# Refining a minibinder against POP5

The target was ribonuclease P/MRP protein subunit POP5 from Rhizophagus.

Target sequence: MVRLKNRWLLFEVIFEDTFYVSSSSSSSPPSQKLEALSTRDVYSAIKDSVQINFGDYGVGCIAASISVKYFSPFTNIGVLRISRDHYHIVWGAMTFITQIKTRKCLIRVLHLGGTIKQCQLSAINYDRDQILLLRRQAELRGENT

Starting binder: GSSLFELFRRLFTKLLRNPRADFEEDFEEAEDIFRKIAEKAEDEDDELTRILIDQLEGFLDVAKIIFRRRRRRR

All structures and outcomes here came from comparing computed models, not from measurement.

## The Phe19 patch and its surroundings

In round 1, p.Leu48Phe replaced a leucine on binder helix 3 that touched target Glu16, Phe19, Tyr20 and Leu106. Predicted affinity rose, and this became the baseline. Phe48 kept those partners and added target Ile14 and Cys105, suggesting that the ring filled a hydrophobic patch more completely.

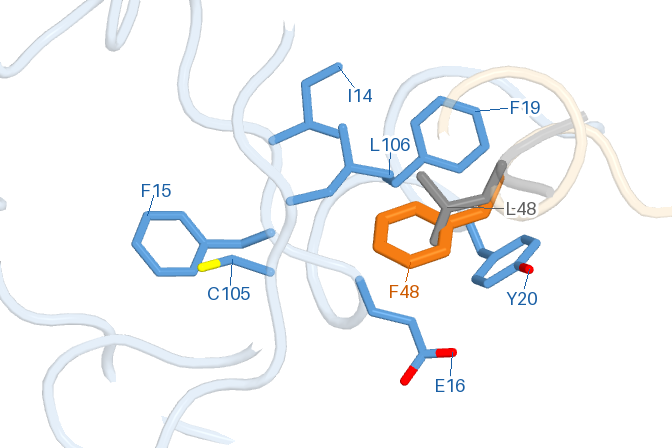
The p.Leu48Phe change, old side chain gray and new orange, with target residues including Ile14, Phe19 and Leu106 in blue. The close-ups each come from a single predicted structure, whose polar contacts are dashed; only those that persist from model to model count as bonds in the text.

Round 2 combined p.Thr13Phe, on helix 1 against target Asn53, Phe54 and Phe96, with p.Asp46Trp, at a loop residue hydrogen-bonded to target Tyr20. Predicted affinity fell sharply, and the pair was dropped. The binder could not be placed reliably, so crowding by either ring was only a possible explanation.

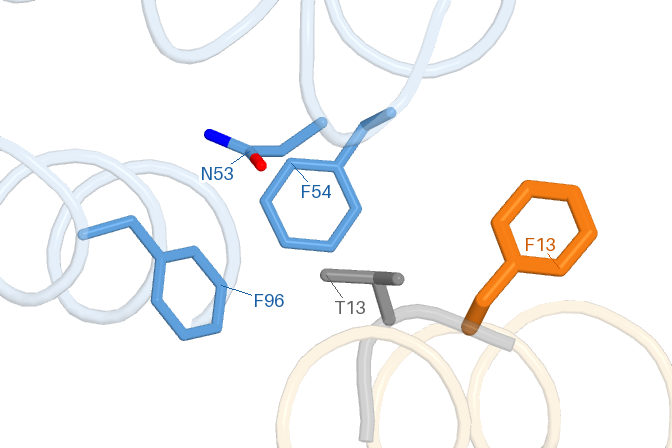
Binder p.Thr13Phe beside target Asn53, Phe54 and Phe96.

## Helix 3 and the loop before it

Round 3 tried p.Val62Ile where the binder rested on target Tyr87, His88 and Trp91. The calculation disfavored it, so valine stayed. Isoleucine met the same residues; perhaps the site had little room for an extra carbon.

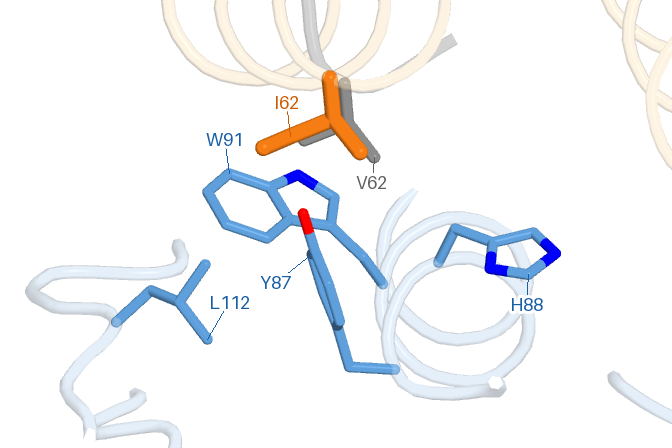
Binder p.Val62Ile with target Tyr87, His88 and Trp91.

Round 4 introduced p.Gln55Glu. The glutamine lay against target Thr95, Arg108 and Val109, hydrogen-bonding to Thr95 and the Val109 backbone. Predicted affinity decreased greatly. Glu55 retained Arg108 and the backbone bond but lost Thr95, while binder Ile51 lost target Ile14. Glutamate lacks glutamine's hydrogen-bond donor, which may have mattered at Thr95.

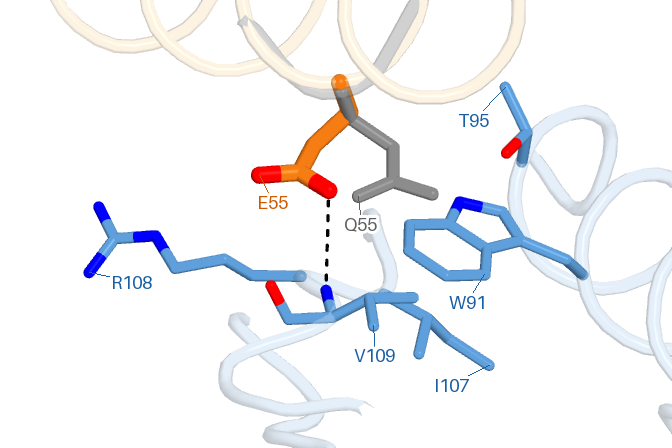
Binder p.Gln55Glu near target Thr95, Arg108 and Val109.

Round 5 paired p.Glu47Lys with p.Ile51Asn. Both old residues touched target Phe19, and the isoleucine also reached Ile14, Leu106 and Arg108. The variant was predicted to bind far worse. Lys47 still met Phe19, but Asn51 kept only Leu106, and the binder's contacts with target Tyr20 disappeared. A polar amide in a greasy patch was the likelier cause, though the charge reversal could have contributed.

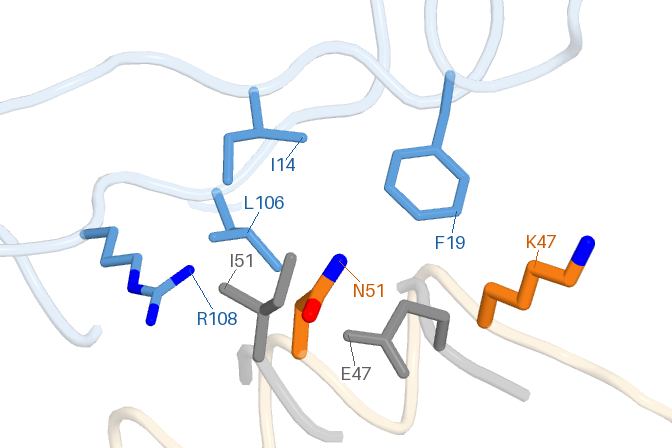
Binder p.Ile51Asn and p.Glu47Lys with target Ile14, Phe19, Leu106 and Arg108.

In round 6, p.Glu47Ser shortened a side chain lying on target Phe19, while p.Gln55Glu again altered the partner of target Thr95. Predicted affinity fell steeply. Ser47 still reached Phe19, but binder residues 55 and 56 both lost Thr95. Given round 4, the glutamate alone could have accounted for this.

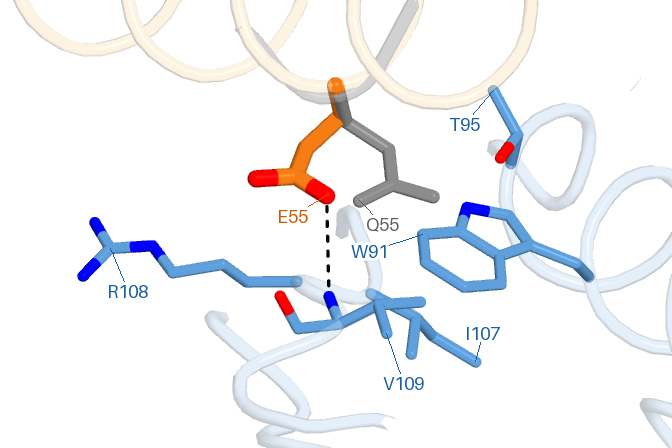
Binder p.Gln55Glu among target Trp91, Thr95 and Arg108.

Round 7 brought p.Asp46Tyr, at the hydrogen bond to target Tyr20, and p.Leu52Gln, at a residue grazing target Leu106. The pair was disfavored by the calculation. Tyr46 found no lasting partner, and Gln52 only brushed target Thr98 and Leu106. Losing the loop's bond or the leucine may have outweighed new bonds from binder Arg17 to the backbone of target Asn53 and Phe54.

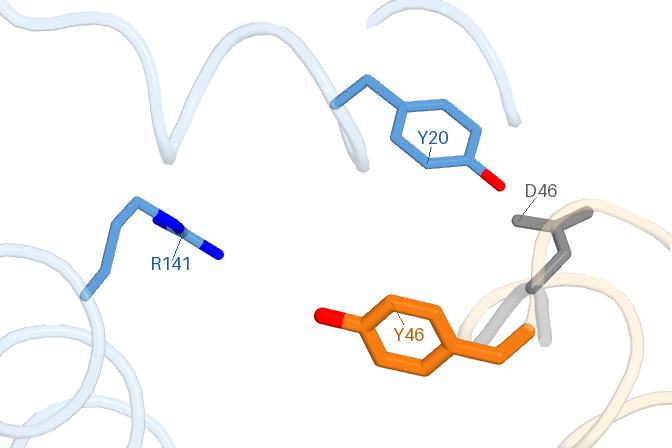
Binder p.Asp46Tyr with target Tyr20 and Arg141.

## Around target Phe54, Thr95 and Phe96

Round 8 joined p.Phe8Leu, on helix 1 against target Phe96, to p.Gly58Glu, on helix 3 at the edge of target Trp91. A large decrease in predicted affinity followed, leaving the round 1 baseline in place. No dependable binding arrangement emerged. Either the lost ring or a charged side chain in glycine's small space could have been responsible.

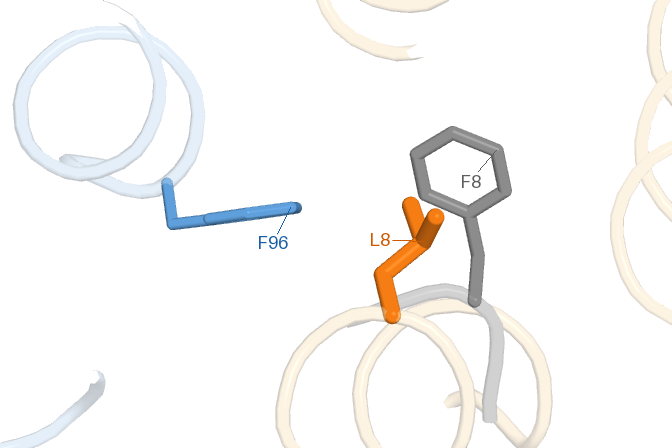
Binder p.Phe8Leu by target Phe96, overlaid on the baseline pose.

Round 9 made p.Leu16Val, facing target Phe54 and His88, and p.Phe59Leu, facing target Trp91, Gly92, Thr95 and Phe96. This design was predicted to bind better, and both changes entered the baseline. The smaller residues kept their partners, and binder Phe12 now reached target Phe54, Gly92 and Phe96, although some other contacts went, including binder Leu56 with Thr95. Trimming may have let Phe12 settle against the target, but neither change could be credited separately.

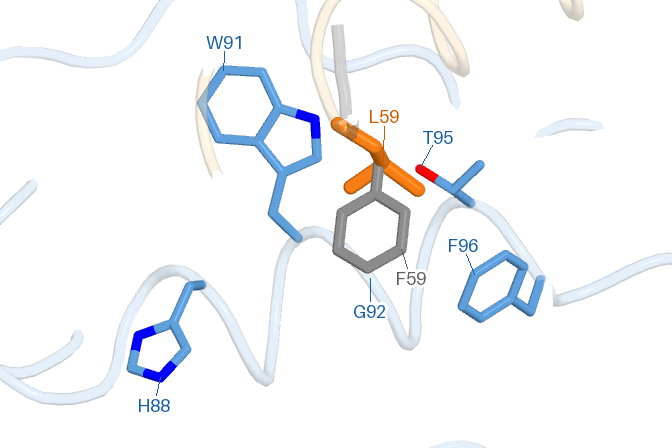
Binder p.Phe59Leu against target Trp91, Gly92, Thr95 and Phe96.

Round 10 applied p.Gln55Glu to this baseline, where the glutamine touched target Arg108 and bonded to the Val109 backbone. Predicted affinity was essentially unchanged, and glutamine stayed. Glu55 preserved both interactions. With the bond to target Thr95 already absent, there was probably less to lose than in round 4: the cost of a change can depend on its surroundings.

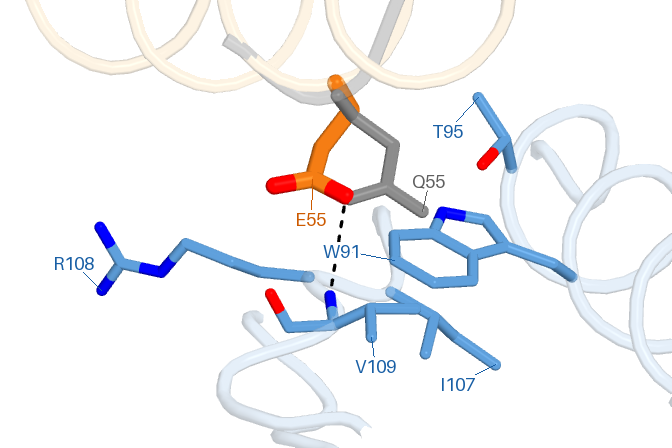
Binder p.Gln55Glu beside target Thr95, Arg108 and Val109.

Round 11 combined p.Thr13Asn, against target Phe54, with p.Arg69Asn, at a helix 3 residue skimming target Arg84. Predicted affinity decreased. Asn13 kept Phe54 and bonded to the backbone of target Asn53, Asn69 made no persistent contact, and binder Leu52 lost target Leu106. The new bond may not have repaid the cost of burying a more polar group beside a ring.

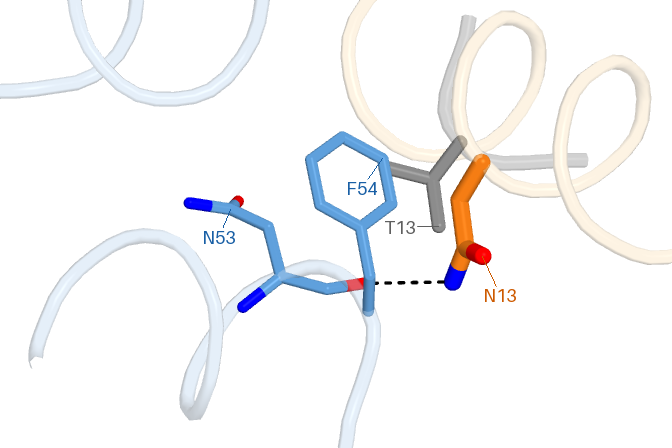
Binder p.Thr13Asn with target Asn53 and Phe54.

## The target strands beside binder Ile51

Round 12 tested p.Ile51Leu at the contact with target Ile14, Phe19, Leu106 and Arg108. The calculation showed no real preference, so isoleucine remained. Leu51 touched only Phe19 and Leu106, suggesting that hydrophobic cover of those residues mattered more than exact branching.

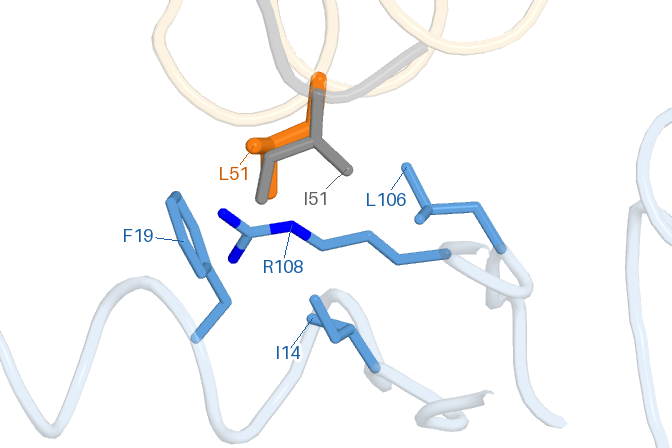
Binder p.Ile51Leu among target Ile14, Phe19, Leu106 and Arg108.

Round 13 put p.Ile51Trp into that same site, together with p.Gly58Ile at the fringe of target Trp91. Predicted affinity fell heavily. The model gave no trustworthy placement; both changes added considerable bulk, and either might have held the surfaces apart.

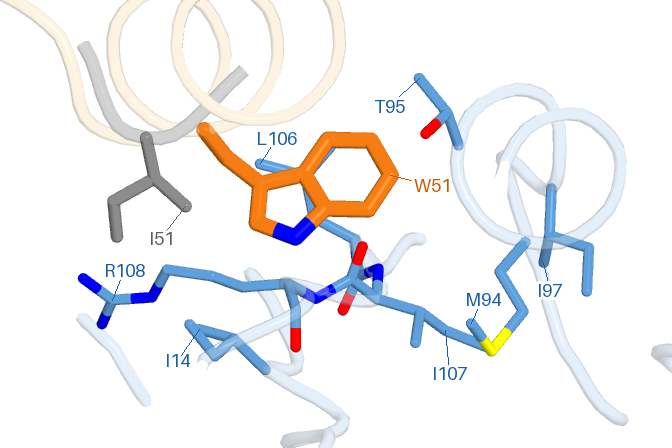
Binder p.Ile51Trp near target Ile14, Leu106 and Arg108, overlaid on the baseline pose.

## Where helices 1 and 3 share the target surface

In round 14, p.Phe8Lys replaced a ring resting on target Phe96, and p.Ile65Leu altered a helix 3 residue just reaching target Tyr87. The calculation strongly disfavored the pair. The binder's position became uncertain, as in round 8. Both results pointed to a need for Phe8, though neither isolated it.

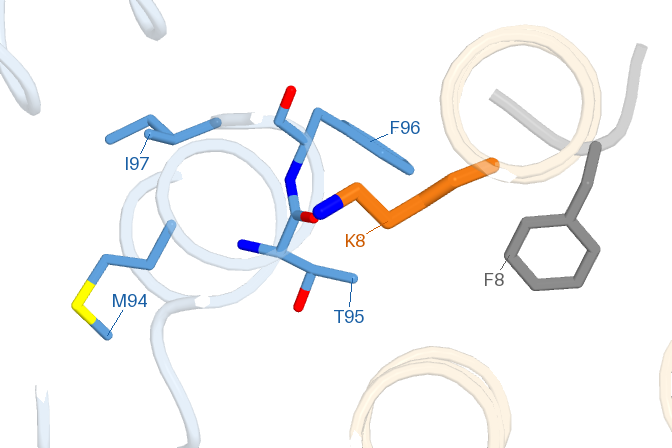
Binder p.Phe8Lys near target Thr95 and Phe96, overlaid on the baseline pose.

Round 15 combined p.Arg9Ile with p.Leu59Tyr. The arginine hydrogen-bonded to target Asn53 and touched Phe96, while the leucine sat on target Trp91, Gly92, Thr95 and Phe96. The design was predicted to bind much worse. With no reliable complex to inspect, a lost hydrogen bond and an oversized ring were both plausible causes.

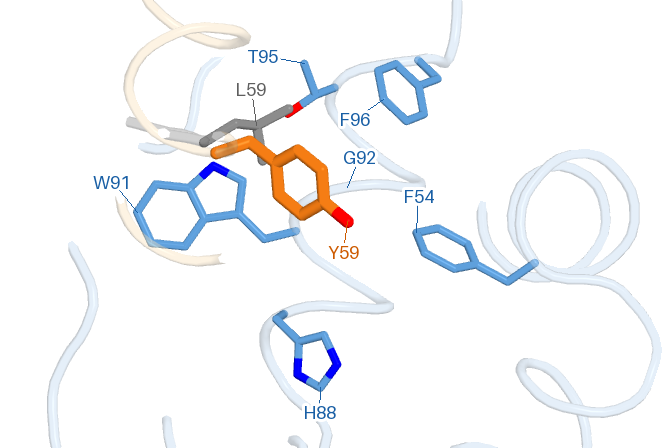
Binder p.Leu59Tyr with target Trp91, Gly92, Thr95 and Phe96.

Round 16 tried p.Leu59Met at that site alongside p.Val16Tyr, where valine touched target Phe54 and His88. Predicted affinity decreased markedly. Both residues kept their partners, and only the contact between binder Leu52 and target Leu106 vanished, which hardly explained so large an effect.

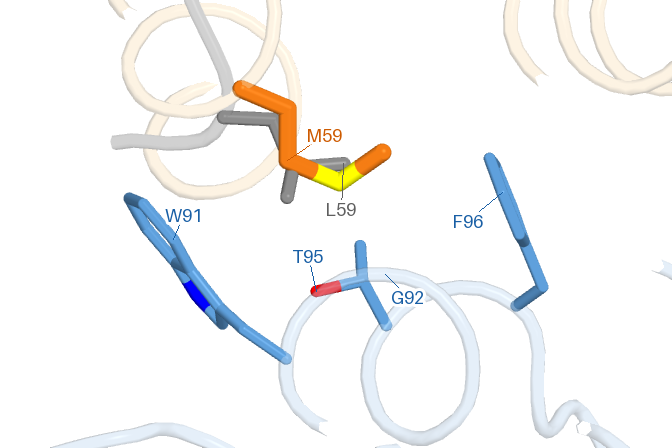
Binder p.Leu59Met against target Trp91, Gly92, Thr95 and Phe96.

Round 17 made p.Arg9Lys, at the contact with target Asn53 and Phe96, and p.Thr13Val, against target Phe54. Predicted affinity increased, and both were carried into the baseline. Lys9 kept the Asn53 hydrogen bond and the Phe96 contact, Val13 stayed on Phe54, and binder Arg69 bonded to the backbone of target Arg84, although binder Val16 left Phe54. Swapping threonine's hydroxyl for a methyl may have suited the aromatic neighbor, but lysine's share was unknown.

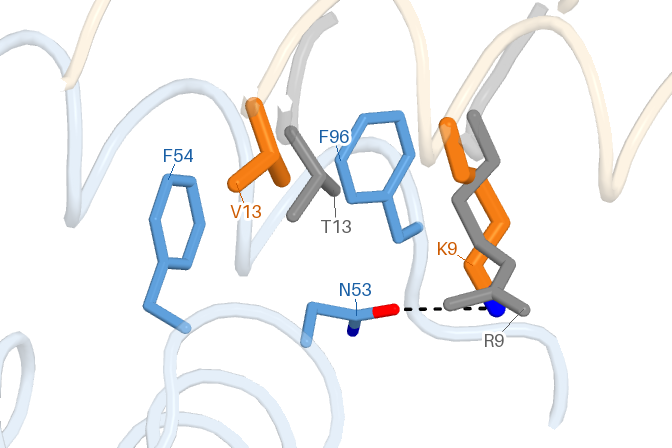
Binder p.Arg9Lys and p.Thr13Val with target Asn53, Phe54 and Phe96.

Round 18 paired p.Glu47Leu, on target Phe19, with p.Leu59Phe, restoring the original ring at target Trp91, Gly92, Thr95 and Phe96. Predicted affinity fell a long way. Leu47 kept Phe19, but Phe59 lost Thr95. This fitted a preference for leucine at 59, without ruling out a cost at 47.

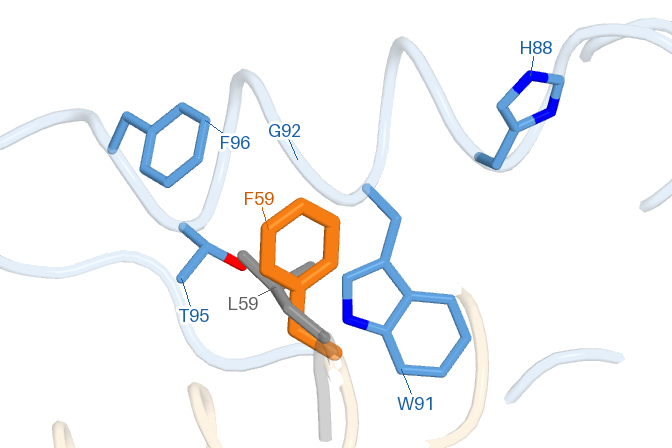
Binder p.Leu59Phe beside target Trp91, Gly92, Thr95 and Phe96.

Round 19 combined p.Arg17Leu, on helix 1 against target Tyr57, with p.Gln55Glu, at target Arg108 and Val109. Predicted affinity held about level, and the baseline stood. Glu55 kept its contacts, while Leu17 added target Phe54 and Ile89 without evident benefit.

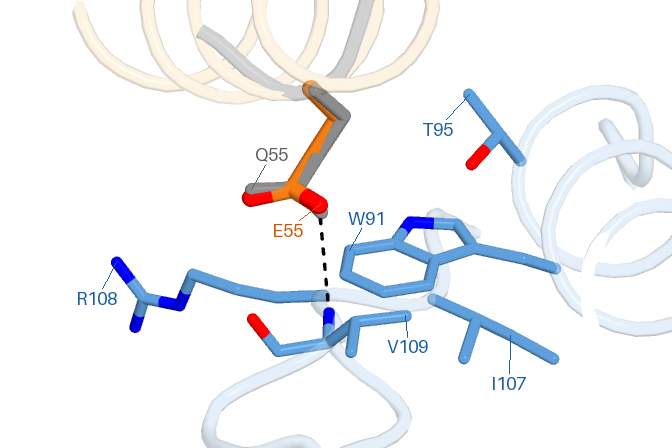
Binder p.Gln55Glu with target Thr95, Arg108 and Val109.

## The whole interface

The best design came from round 17 and carried p.Arg9Lys, p.Thr13Val, p.Leu16Val, p.Leu48Phe and p.Phe59Leu. It was predicted to bind far better than the start, with a confidently modelled interface.

Final binder: GSSLFELFKRLFVKLVRNPRADFEEDFEEAEDIFRKIAEKAEDEDDEFTRILIDQLEGLLDVAKIIFRRRRRRR

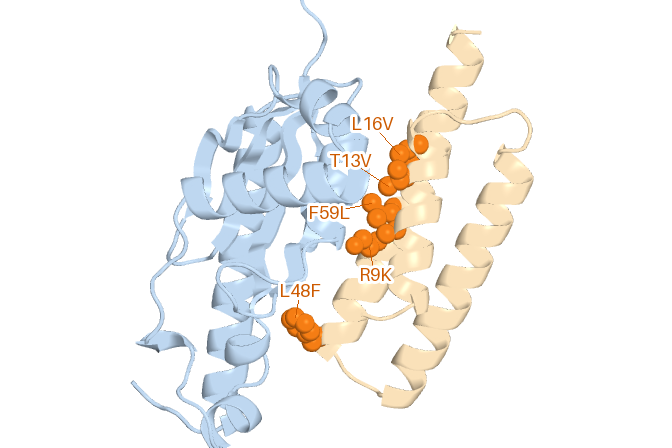
The final complex, target pale blue and binder pale orange, with side chains that differ from the start as orange spheres.

The predictions favored a closely fitted hydrophobic face. On the target's Ile14, Phe19 and Leu106 patch, that meant phenylalanine at binder position 48 and isoleucine or leucine at 51. Across target Phe54, His88, Trp91 and Phe96, it meant binder Phe8 and Phe12, valines at 13, 16 and 62, and leucine at 59, though most of this evidence came from paired changes and Phe12 was never varied.

The favored designs also kept hydrogen bonds from binder position 9 to target Asn53, from Asp46 to target Tyr20, and from position 55 to the target Val109 backbone. Glutamine was the safer choice at 55, since glutamate was tolerated only once the Thr95 bond was gone. The calculation disfavored isoleucine at 62, along with paired changes that removed Phe8, made 51 polar, enlarged Gly58, or placed aromatic rings at 13, 16, 46, 51 or 59.